The target is Cyclic-phosphate processing Receiver domain-containing protein.

Target sequence: MNGLFLDDERNPEDVTWLTYPSGVEWTVVRTFRAFTQALLEATSGFDLISFDHDLMDFEASGREMTGYTCFKWVEDRCLDGLMVLPECLVHSKNGVGGKNIACHYDNLRRHLHGA

Starting antibody Fv, with heavy (HC) and light (LC) chains each numbered sequentially: VH: QVQLVQSGAEVKKPGSSVKVSCKASGGLYSSYTIGWVRQAPGQGLEWVGSVDLDSGTANYARKFQGRVTITADKSSNIAYMELTSLRFEDTAVYYCAREARLGDYGEDDSRGGILVVWGQGTTVTVSS VL: QSALTQPPSASGSPGQSVTISCTGTYNDPDLLNYLSWYQQHAGKVPKLMIFEVSQRPSGVPDRFSGSKSGNTASLTVSGLQAEDEADYYCSSYAPSTGTVVFGGGTKLTVL

Backbone model:
């Protein structure tokens, strides 16, 4: 099982408030750019993505790139039929940002099944 | 699923202008890029240009630069393509299509290139 | 002058494999990195068949495959069926200019 872990500081073993499947082979990415490149370069894809929200990742314009930004990128590719939606978990301690990702994931998952 | 519905067929005289619309509905996309592709009778596909519906940033094929203007109305999710100084060889079906993003992007550039959903086409006939 | 060159026609019998080429006019390796293939039946709108050289969108059968070698991209249709008779276009995207270019198209005939 291949997992993608998005966090600017942590590694998967630092997350003690979620239970991950055993035997996950994690790739850790720290920025929006690394996140999108990992997904574009993965030949067999990822079965699981775990999102943080706050990445301290800023464009030249000052726009902050977040875990929500990363999820919206995945969402667009799924809606276009260019990617299969992986299982998504949120390990963020940012309550508002984390819930926002989780709510959008649930809505997308239901939309793709309801088609 | 996103749907692209285009305005109806147009018959125009040489030297006039045409403005074709493309309304996007039914999608949940974070951003929209709409491309325009034309096809003259019996000919191949030819990309005209694109616009990002959020930013209004447009890109044009060199061949059409100076004669085409592609705009967007973000509030209604409508893209427009206006072609001026019409010639007989501008007779074609004009398609809009959703351009999917390619990989990461930095700056404010809109990126496209994958035409994932196509409108039904608008026939423009230039006739005297 | 188009940056992408395709043969004007190709043909095969049912059950065979047919390969359609798409060659860059200049030896520019970046030209083919973002290559797509579109299918268009007579009187219909085009449909995306392959993106990013070799990837299939959901709903496209796996008998359609794409590849690249040097300055030439290829679309291979295996197990050829009557409904595969259509025009096929390659298309490339240039990130530096934000522009798209199409090849001239290939008419595939199923004999």
């Amino acid at each position: 099982m291949n997992g993608l872990f998005l966090d600017d500081e942590r590694n998967p073993e630092d997350v003690t408030w979620l239970t991950y499947p055993s035997g996950v082979e994690w790739t850790v990415v720290r920025t929006f750019r690394a996140f999108t490149q990992a997904l574009l370069e993965a030949t067999s894809g990822f079965d699981l993505i775990s999102f943080d929200h706050d990445l301290m990742d800023f464009e030249a314009s000052g726009r902050e790139m977040t875990g929500y930004t990363c999820f919206k990128w995945v969402e667009d590719r799924c809606l276009d039929g260019l990617m299969v939606l992986p299982e998504c978990l949120v390990h963020s301690k940012n309550g508002v940002g984390g819930k926002n990702i989780a709510c959008h994931y649930d809505n997308l998952r239901r939309h793709l099944h309801g088609a | 699923q996103v749907q692209l519905v285009q305005s109806g067929a147009e018959v125009k005289k040489p030297g006039s202008s045409v403005k074709v619309s493309c309304k996007a509905s039914g999608g949940l996309y974070s951003s929209y890029t709409i491309g325009w592709v034309r096809q003259a009778p019996g000919q191949g596909l030819e990309w005209v240009g694109s616009v990002d519906l959020d930013s209004g940033t447009a890109n044009y094929a060199r061949k059409f630069q100076g004669r085409v203007t592609i705009t967007a109305d973000k509030s209604s999710n409508i893209a427009y393509m206006e072609l001026t100084s019409l010639r007989f060889e501008d007779t074609a079906v004009y398609y809009c299509a959703r351009e999917a993003r390619l990989g990461d992007y930095g700056e404010d550039d809109s990126r496209g290139g994958i035409l994932v959903v196509w409108g039904q086409g608008t026939t423009v006939t230039v006739s005297s | 002058q188009s940056a992408l060159t395709q043969p004007p026609s190709a043909s095969g019998s049912p059950g065979q494999s047919v390969t359609i080429s798409c060659t860059g006019t200049y030896n520019d390796p970046d030209l083919l990195n973002y290559l797509s293939w579109y299918q268009q039946h007579a009187g219909k709108v085009p449909k995306l068949m392959i993106f990013e050289v070799s990837q299939r969108p959901s709903g496209v059968p796996d008998r359609f495959s794409g590849s690249k070698s040097g300055n030439t991209a290829s679309l291979t249709v295996s197990g050829l069926q009557a409904e595969d008779e259509a025009d096929y276009y390659c298309s490339s995207y240039a990130p530096s200019t934000g522009t798209v270019v199409f090849g001239g198209g290939t008419k595939l005939t199923v004999l």

Every structure and effect on binding here comes from computation, not experiment.

## Round 1

The outcome of HC p.Ser31Arg/p.Arg98Tyr is a large predicted loss of binding. In the starting design, HC Ser31 grazes target Asp76 and HC Arg98 forms a salt bridge with target Asp80. Tyrosine cannot supply that charge, a plausible cost, but the variant cannot be placed reliably on the target. The start remains the working design.

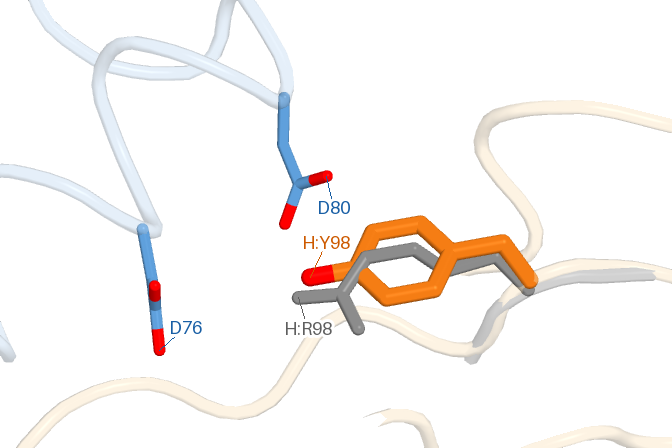
HC p.Arg98Tyr on the earlier pose, with the old side chain gray, the new one orange, and target Asp76 and Asp80 blue. The close-ups each come from a single predicted structure, whose polar contacts are dashed; the description keeps to bonds found in a majority of the models.

## Round 2

HC p.Gly106Tyr with LC p.Ser58Pro moves predicted binding upward. In CDR-H3, a glycine that skims target Glu59 becomes a ring lying against target Phe32 and Arg33. In CDR-L2, proline trades a backbone hydrogen bond to target Gly81 for packing along Gly81, Leu82, Met83 and Val84. Either mutation may help by covering nonpolar surface, though the pose also shifts. Both enter the working design.

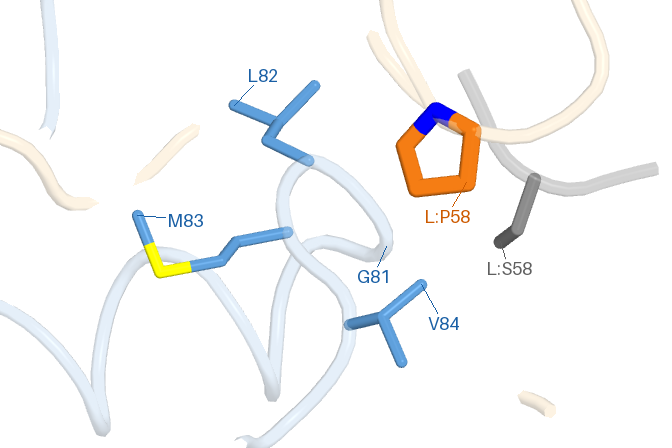
LC p.Ser58Pro with target Gly81, Leu82, Met83 and Val84.

## Round 3

For the HC p.Leu102Gly and LC p.Pro58Ser/p.Pro95Lys variant, modelled binding deteriorates. HC Gly102 gives up leucine's packing against target Arg77 and Leu82, while LC Ser58 makes only its former backbone bond. LC position 95 has no lasting contact either way. The pose shifts, and lost nonpolar contact is the likely cost. Nothing is kept.

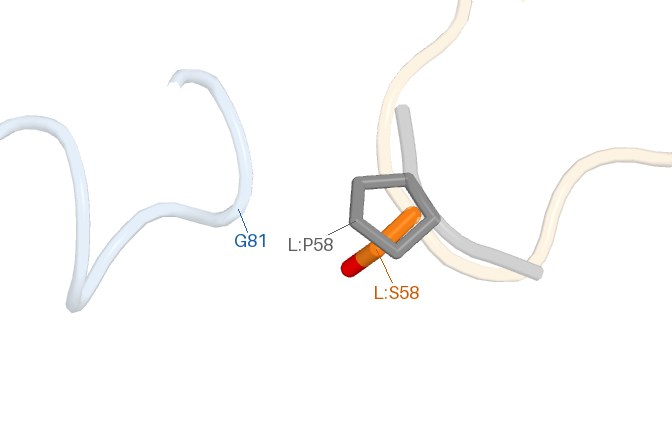
LC p.Pro58Ser with target Gly81, the old binder overlaid on the new pose.

## Round 4

The outcome of LC p.Gln55Gly/p.Ser96Lys/p.Gly98Lys is a large predicted gain. LC Gln55 rests on target Leu40 and bonds to its backbone, whereas glycine hardly reaches it. LC Phe51 and Glu52 now meet that leucine, and LC Arg56 bonds to the backbone of target Thr43.

Removing the glutamine may let CDR-L2 settle better. The CDR-L3 lysines, like their predecessors, make no persistent contact, but their contribution cannot be excluded. All three mutations carry forward.

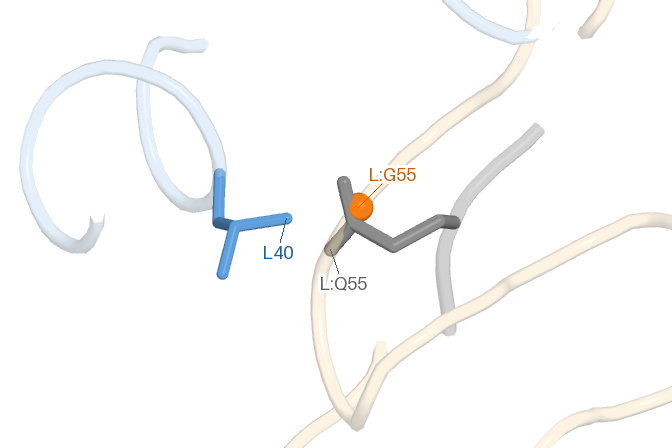
LC p.Gln55Gly with target Leu40.

## Round 5

HC p.Leu102Gly/p.Ser110Pro with LC p.Pro58Ser sends computed binding downward. HC position 102 again releases target Arg77 and Leu82, and HC position 110 stays off the interface. LC Ser58 hydrogen-bonds to the backbone of target Gly81 and Met83, apparently too little to offset the lost packing. The working design stands.

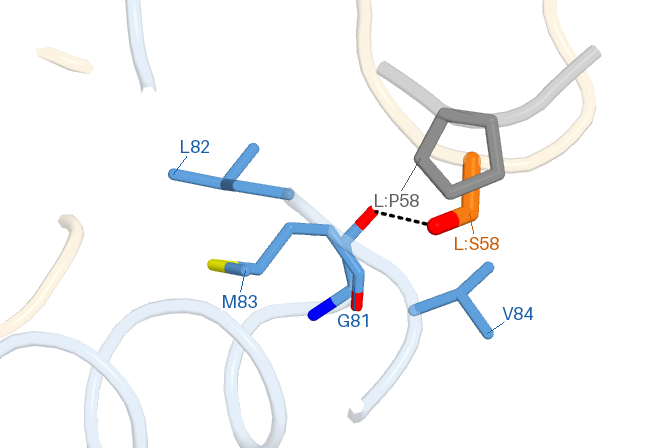
LC p.Pro58Ser with target Gly81 through Val84.

## Round 6

For HC p.Tyr106His with LC p.Phe51Arg/p.Pro58Val, predicted binding deteriorates sharply. Histidine loses tyrosine's packing against target Phe32, Arg33 and Met65 and its hydrogen bond to target Asp57. In the framework, LC Arg51 leaves target Leu40 and brings a positive charge near target Arg77, probably a repulsive pairing. LC Val58 covers target Gly81 and Met83 but not Leu82 or Val84. The pose shifts, and the set is dropped.

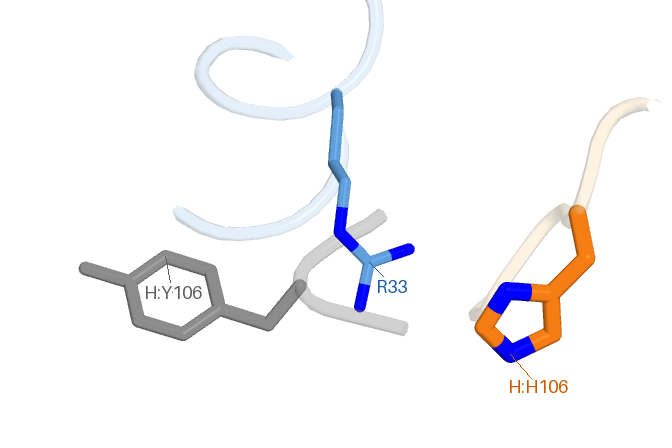
HC p.Tyr106His with target Arg33, the old binder overlaid on the new pose.

## Round 7

The outcome of HC p.Tyr29Leu/p.Gly103Asp with LC p.Ser54Leu is no real change in predicted binding. HC position 29 loses faint contact with target Leu79 and Asp80, and HC position 103 still only brushes the surface around target Trp73 and Arg77. LC Leu54 packs more fully against target Leu40 and Glu41, without net benefit. None is retained.

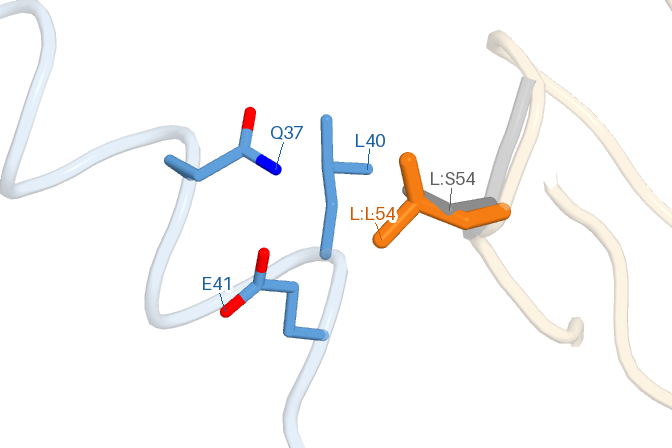
LC p.Ser54Leu with target Gln37, Leu40 and Glu41.

## Round 8

With HC p.Leu102Gly/p.Gly103Phe and LC p.Pro58Ser, modelled binding falls steeply. HC Phe103 reaches target Gln37 and Leu40, but the leucine and proline contacts around target Leu82 disappear. The pose shifts and HC Tyr106 leaves target Arg33. The new ring evidently fails to compensate and may itself displace the loop. The working design is unchanged.

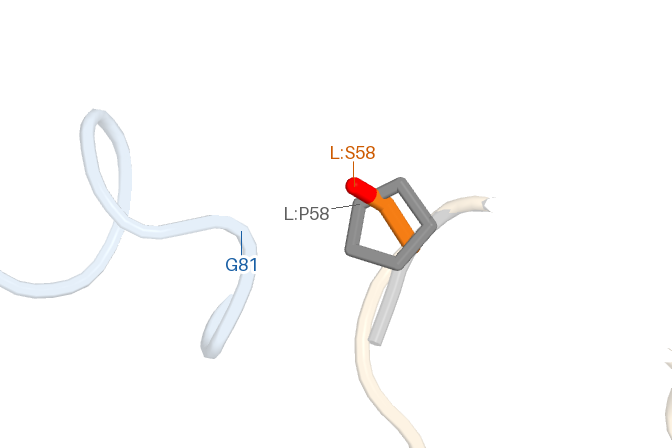
LC p.Pro58Ser with target Gly81, the old binder overlaid on the new pose.

## Round 9

For HC p.Ala100His with LC p.Phe51Tyr/p.Pro57Leu, binding is expected to deteriorate greatly. Where alanine grazes target Asp80, HC His100 hydrogen-bonds to it and also meets target Asp76, Arg77 and Leu82. LC Tyr51 adds contact with target Arg77 and a bond to the Leu82 backbone, while LC position 57 stays on target Leu82.

These richer contacts do not explain the loss. Crowding is possible, since HC Leu102 comes off target Arg77. The set is discarded.

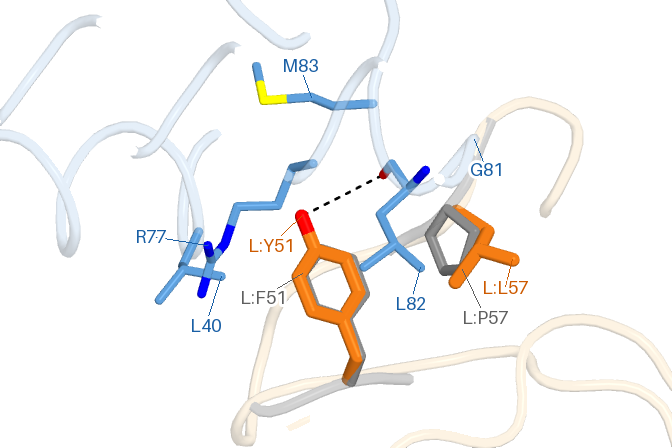
LC p.Phe51Tyr/p.Pro57Leu with target Leu40, Arg77 and Gly81 through Met83.

## Round 10

The outcome of HC p.Tyr29Phe/p.Tyr105Arg/p.Tyr106Phe is essentially unchanged predicted binding. HC Phe29 gains target His111. HC Arg105 loses tyrosine's contacts with target Phe32, Thr69, Trp73 and Asp76, and HC Phe106 swaps its predecessor's contacts for a backbone bond to target Arg63. Why so much lost packing is tolerated is unclear, but neither tyrosine appears indispensable. The mutations are not adopted.

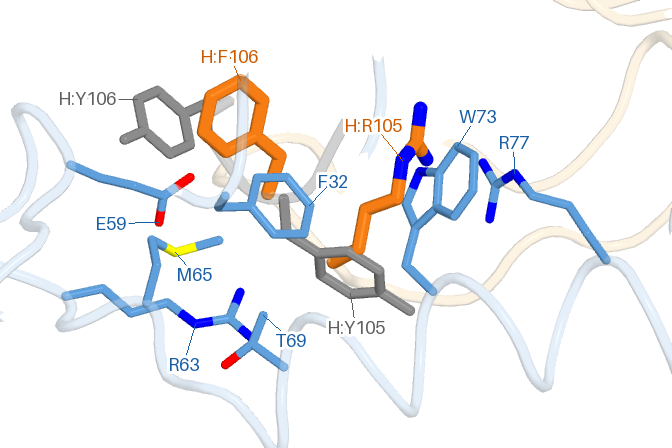
HC p.Tyr105Arg/p.Tyr106Phe with target residues including Phe32, Arg63, Thr69 and Trp73.

## Round 11

HC p.Gly103Lys/p.Tyr105Thr with LC p.Phe51Asp drives computed binding far downward. HC Lys103 finds no stable partner, HC Thr105 exchanges the aromatic patch for target Glu59, and HC Tyr106 loses target Phe32 and Arg33. LC Asp51 gains a salt bridge to target Arg77 but gives up target Leu40. The charge pair seems a poor exchange for the combined aromatic packing. Nothing carries forward.

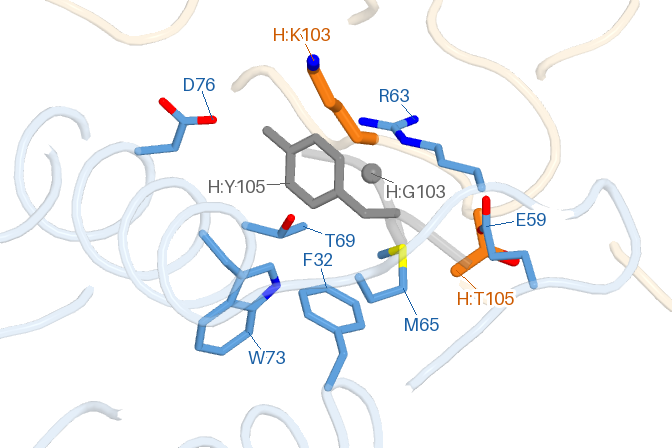
HC p.Gly103Lys/p.Tyr105Thr with target residues including Phe32, Glu59 and Trp73.

## Round 12

For the HC p.Tyr29Ile/p.Ser30Tyr/p.Glu107His variant, predicted binding stays about level. Both CDR-H1 positions disengage, removing the hydrogen bonds from HC Ser30 to target Asp80. HC position 107 moves its glancing contact from target Glu59 to Arg63. This suggests a forgiving edge of the interface. The working design stays.

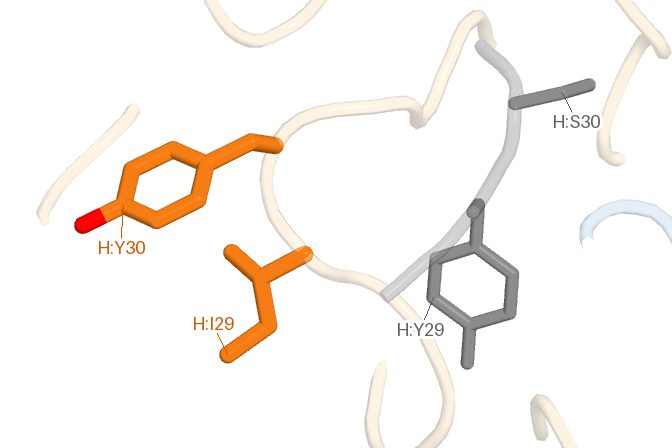
HC p.Tyr29Ile/p.Ser30Tyr, the old binder overlaid on the new pose, with no target residue near enough to draw.

## Round 13

The outcome of HC p.Leu102Ser with LC p.Pro29Val/p.Pro58Ser is a predicted loss of binding. HC Ser102 lets go of target Arg77 and Leu82, and LC Ser58 bonds to target Gly81 instead of covering Leu82 through Val84. LC position 29 remains unengaged. Small polar side chains seem ill suited to replace this nonpolar pair, and the set is dropped.

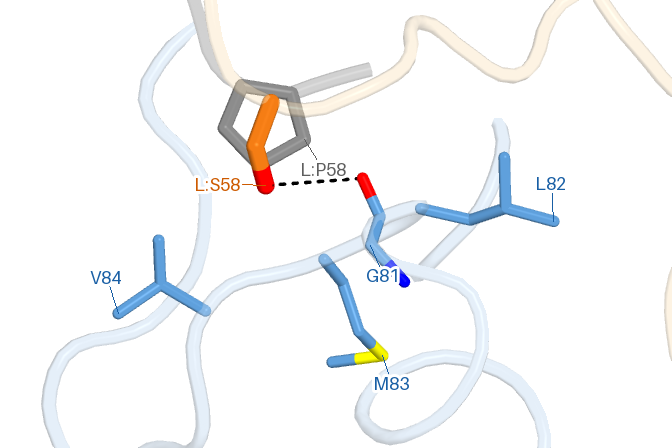
LC p.Pro58Ser with target Gly81 through Val84.

## Round 14

HC p.Leu28Ile/p.Asp108Tyr with LC p.Pro29Val moves modelled binding upward. HC Ile28 sits against target Leu79 and His111 just as leucine does, and the other two positions make no lasting contact before or after. HC Tyr105 picks up target Lys72, but the contacts offer little explanation otherwise. All three mutations are kept.

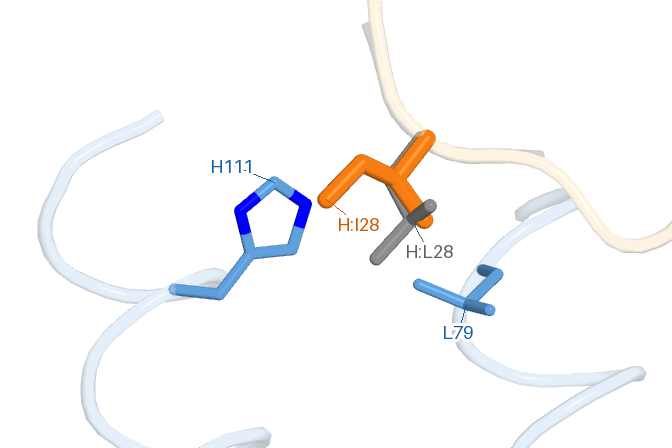
HC p.Leu28Ile with target Leu79 and His111.

## What the predictions favor

The round 14 design is the best overall, with far stronger predicted binding than the start. It carries HC p.Leu28Ile/p.Gly106Tyr/p.Asp108Tyr and LC p.Pro29Val/p.Gln55Gly/p.Ser58Pro/p.Ser96Lys/p.Gly98Lys.

Final sequence: VH: QVQLVQSGAEVKKPGSSVKVSCKASGGIYSSYTIGWVRQAPGQGLEWVGSVDLDSGTANYARKFQGRVTITADKSSNIAYMELTSLRFEDTAVYYCAREARLGDYYEYDSRGGILVVWGQGTTVTVSS VL: QSALTQPPSASGSPGQSVTISCTGTYNDVDLLNYLSWYQQHAGKVPKLMIFEVSGRPPGVPDRFSGSKSGNTASLTVSGLQAEDEADYYCSSYAPKTKTVVFGGGTKLTVL

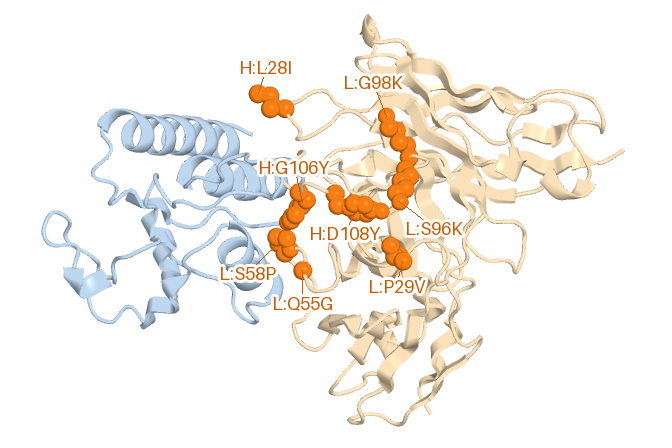
The final complex, with the target pale blue, the binder pale orange, and side chains that differ from the start as orange spheres.

The predictions favor nonpolar coverage of target Leu40 and Leu82 through Val84, supplied by HC Leu102, LC Phe51 and LC Pro58, with LC Glu52 pairing with target Arg77. They also lean toward glycine at LC position 55 and a large aromatic at HC position 106, near target Phe32 and Trp73. A branched aliphatic at HC position 28 covers target Leu79 and His111. HC positions 29, 30 and 105 appear more negotiable.

Avoid shrinking HC Leu102 while returning LC Pro58 to serine, and be wary of replacing HC Arg98 or giving LC position 51 a charge or hydroxyl. Added hydrogen bonds and salt bridges do not reliably improve predicted binding. Because no mutation is tested alone, each preference remains an inference from combinations.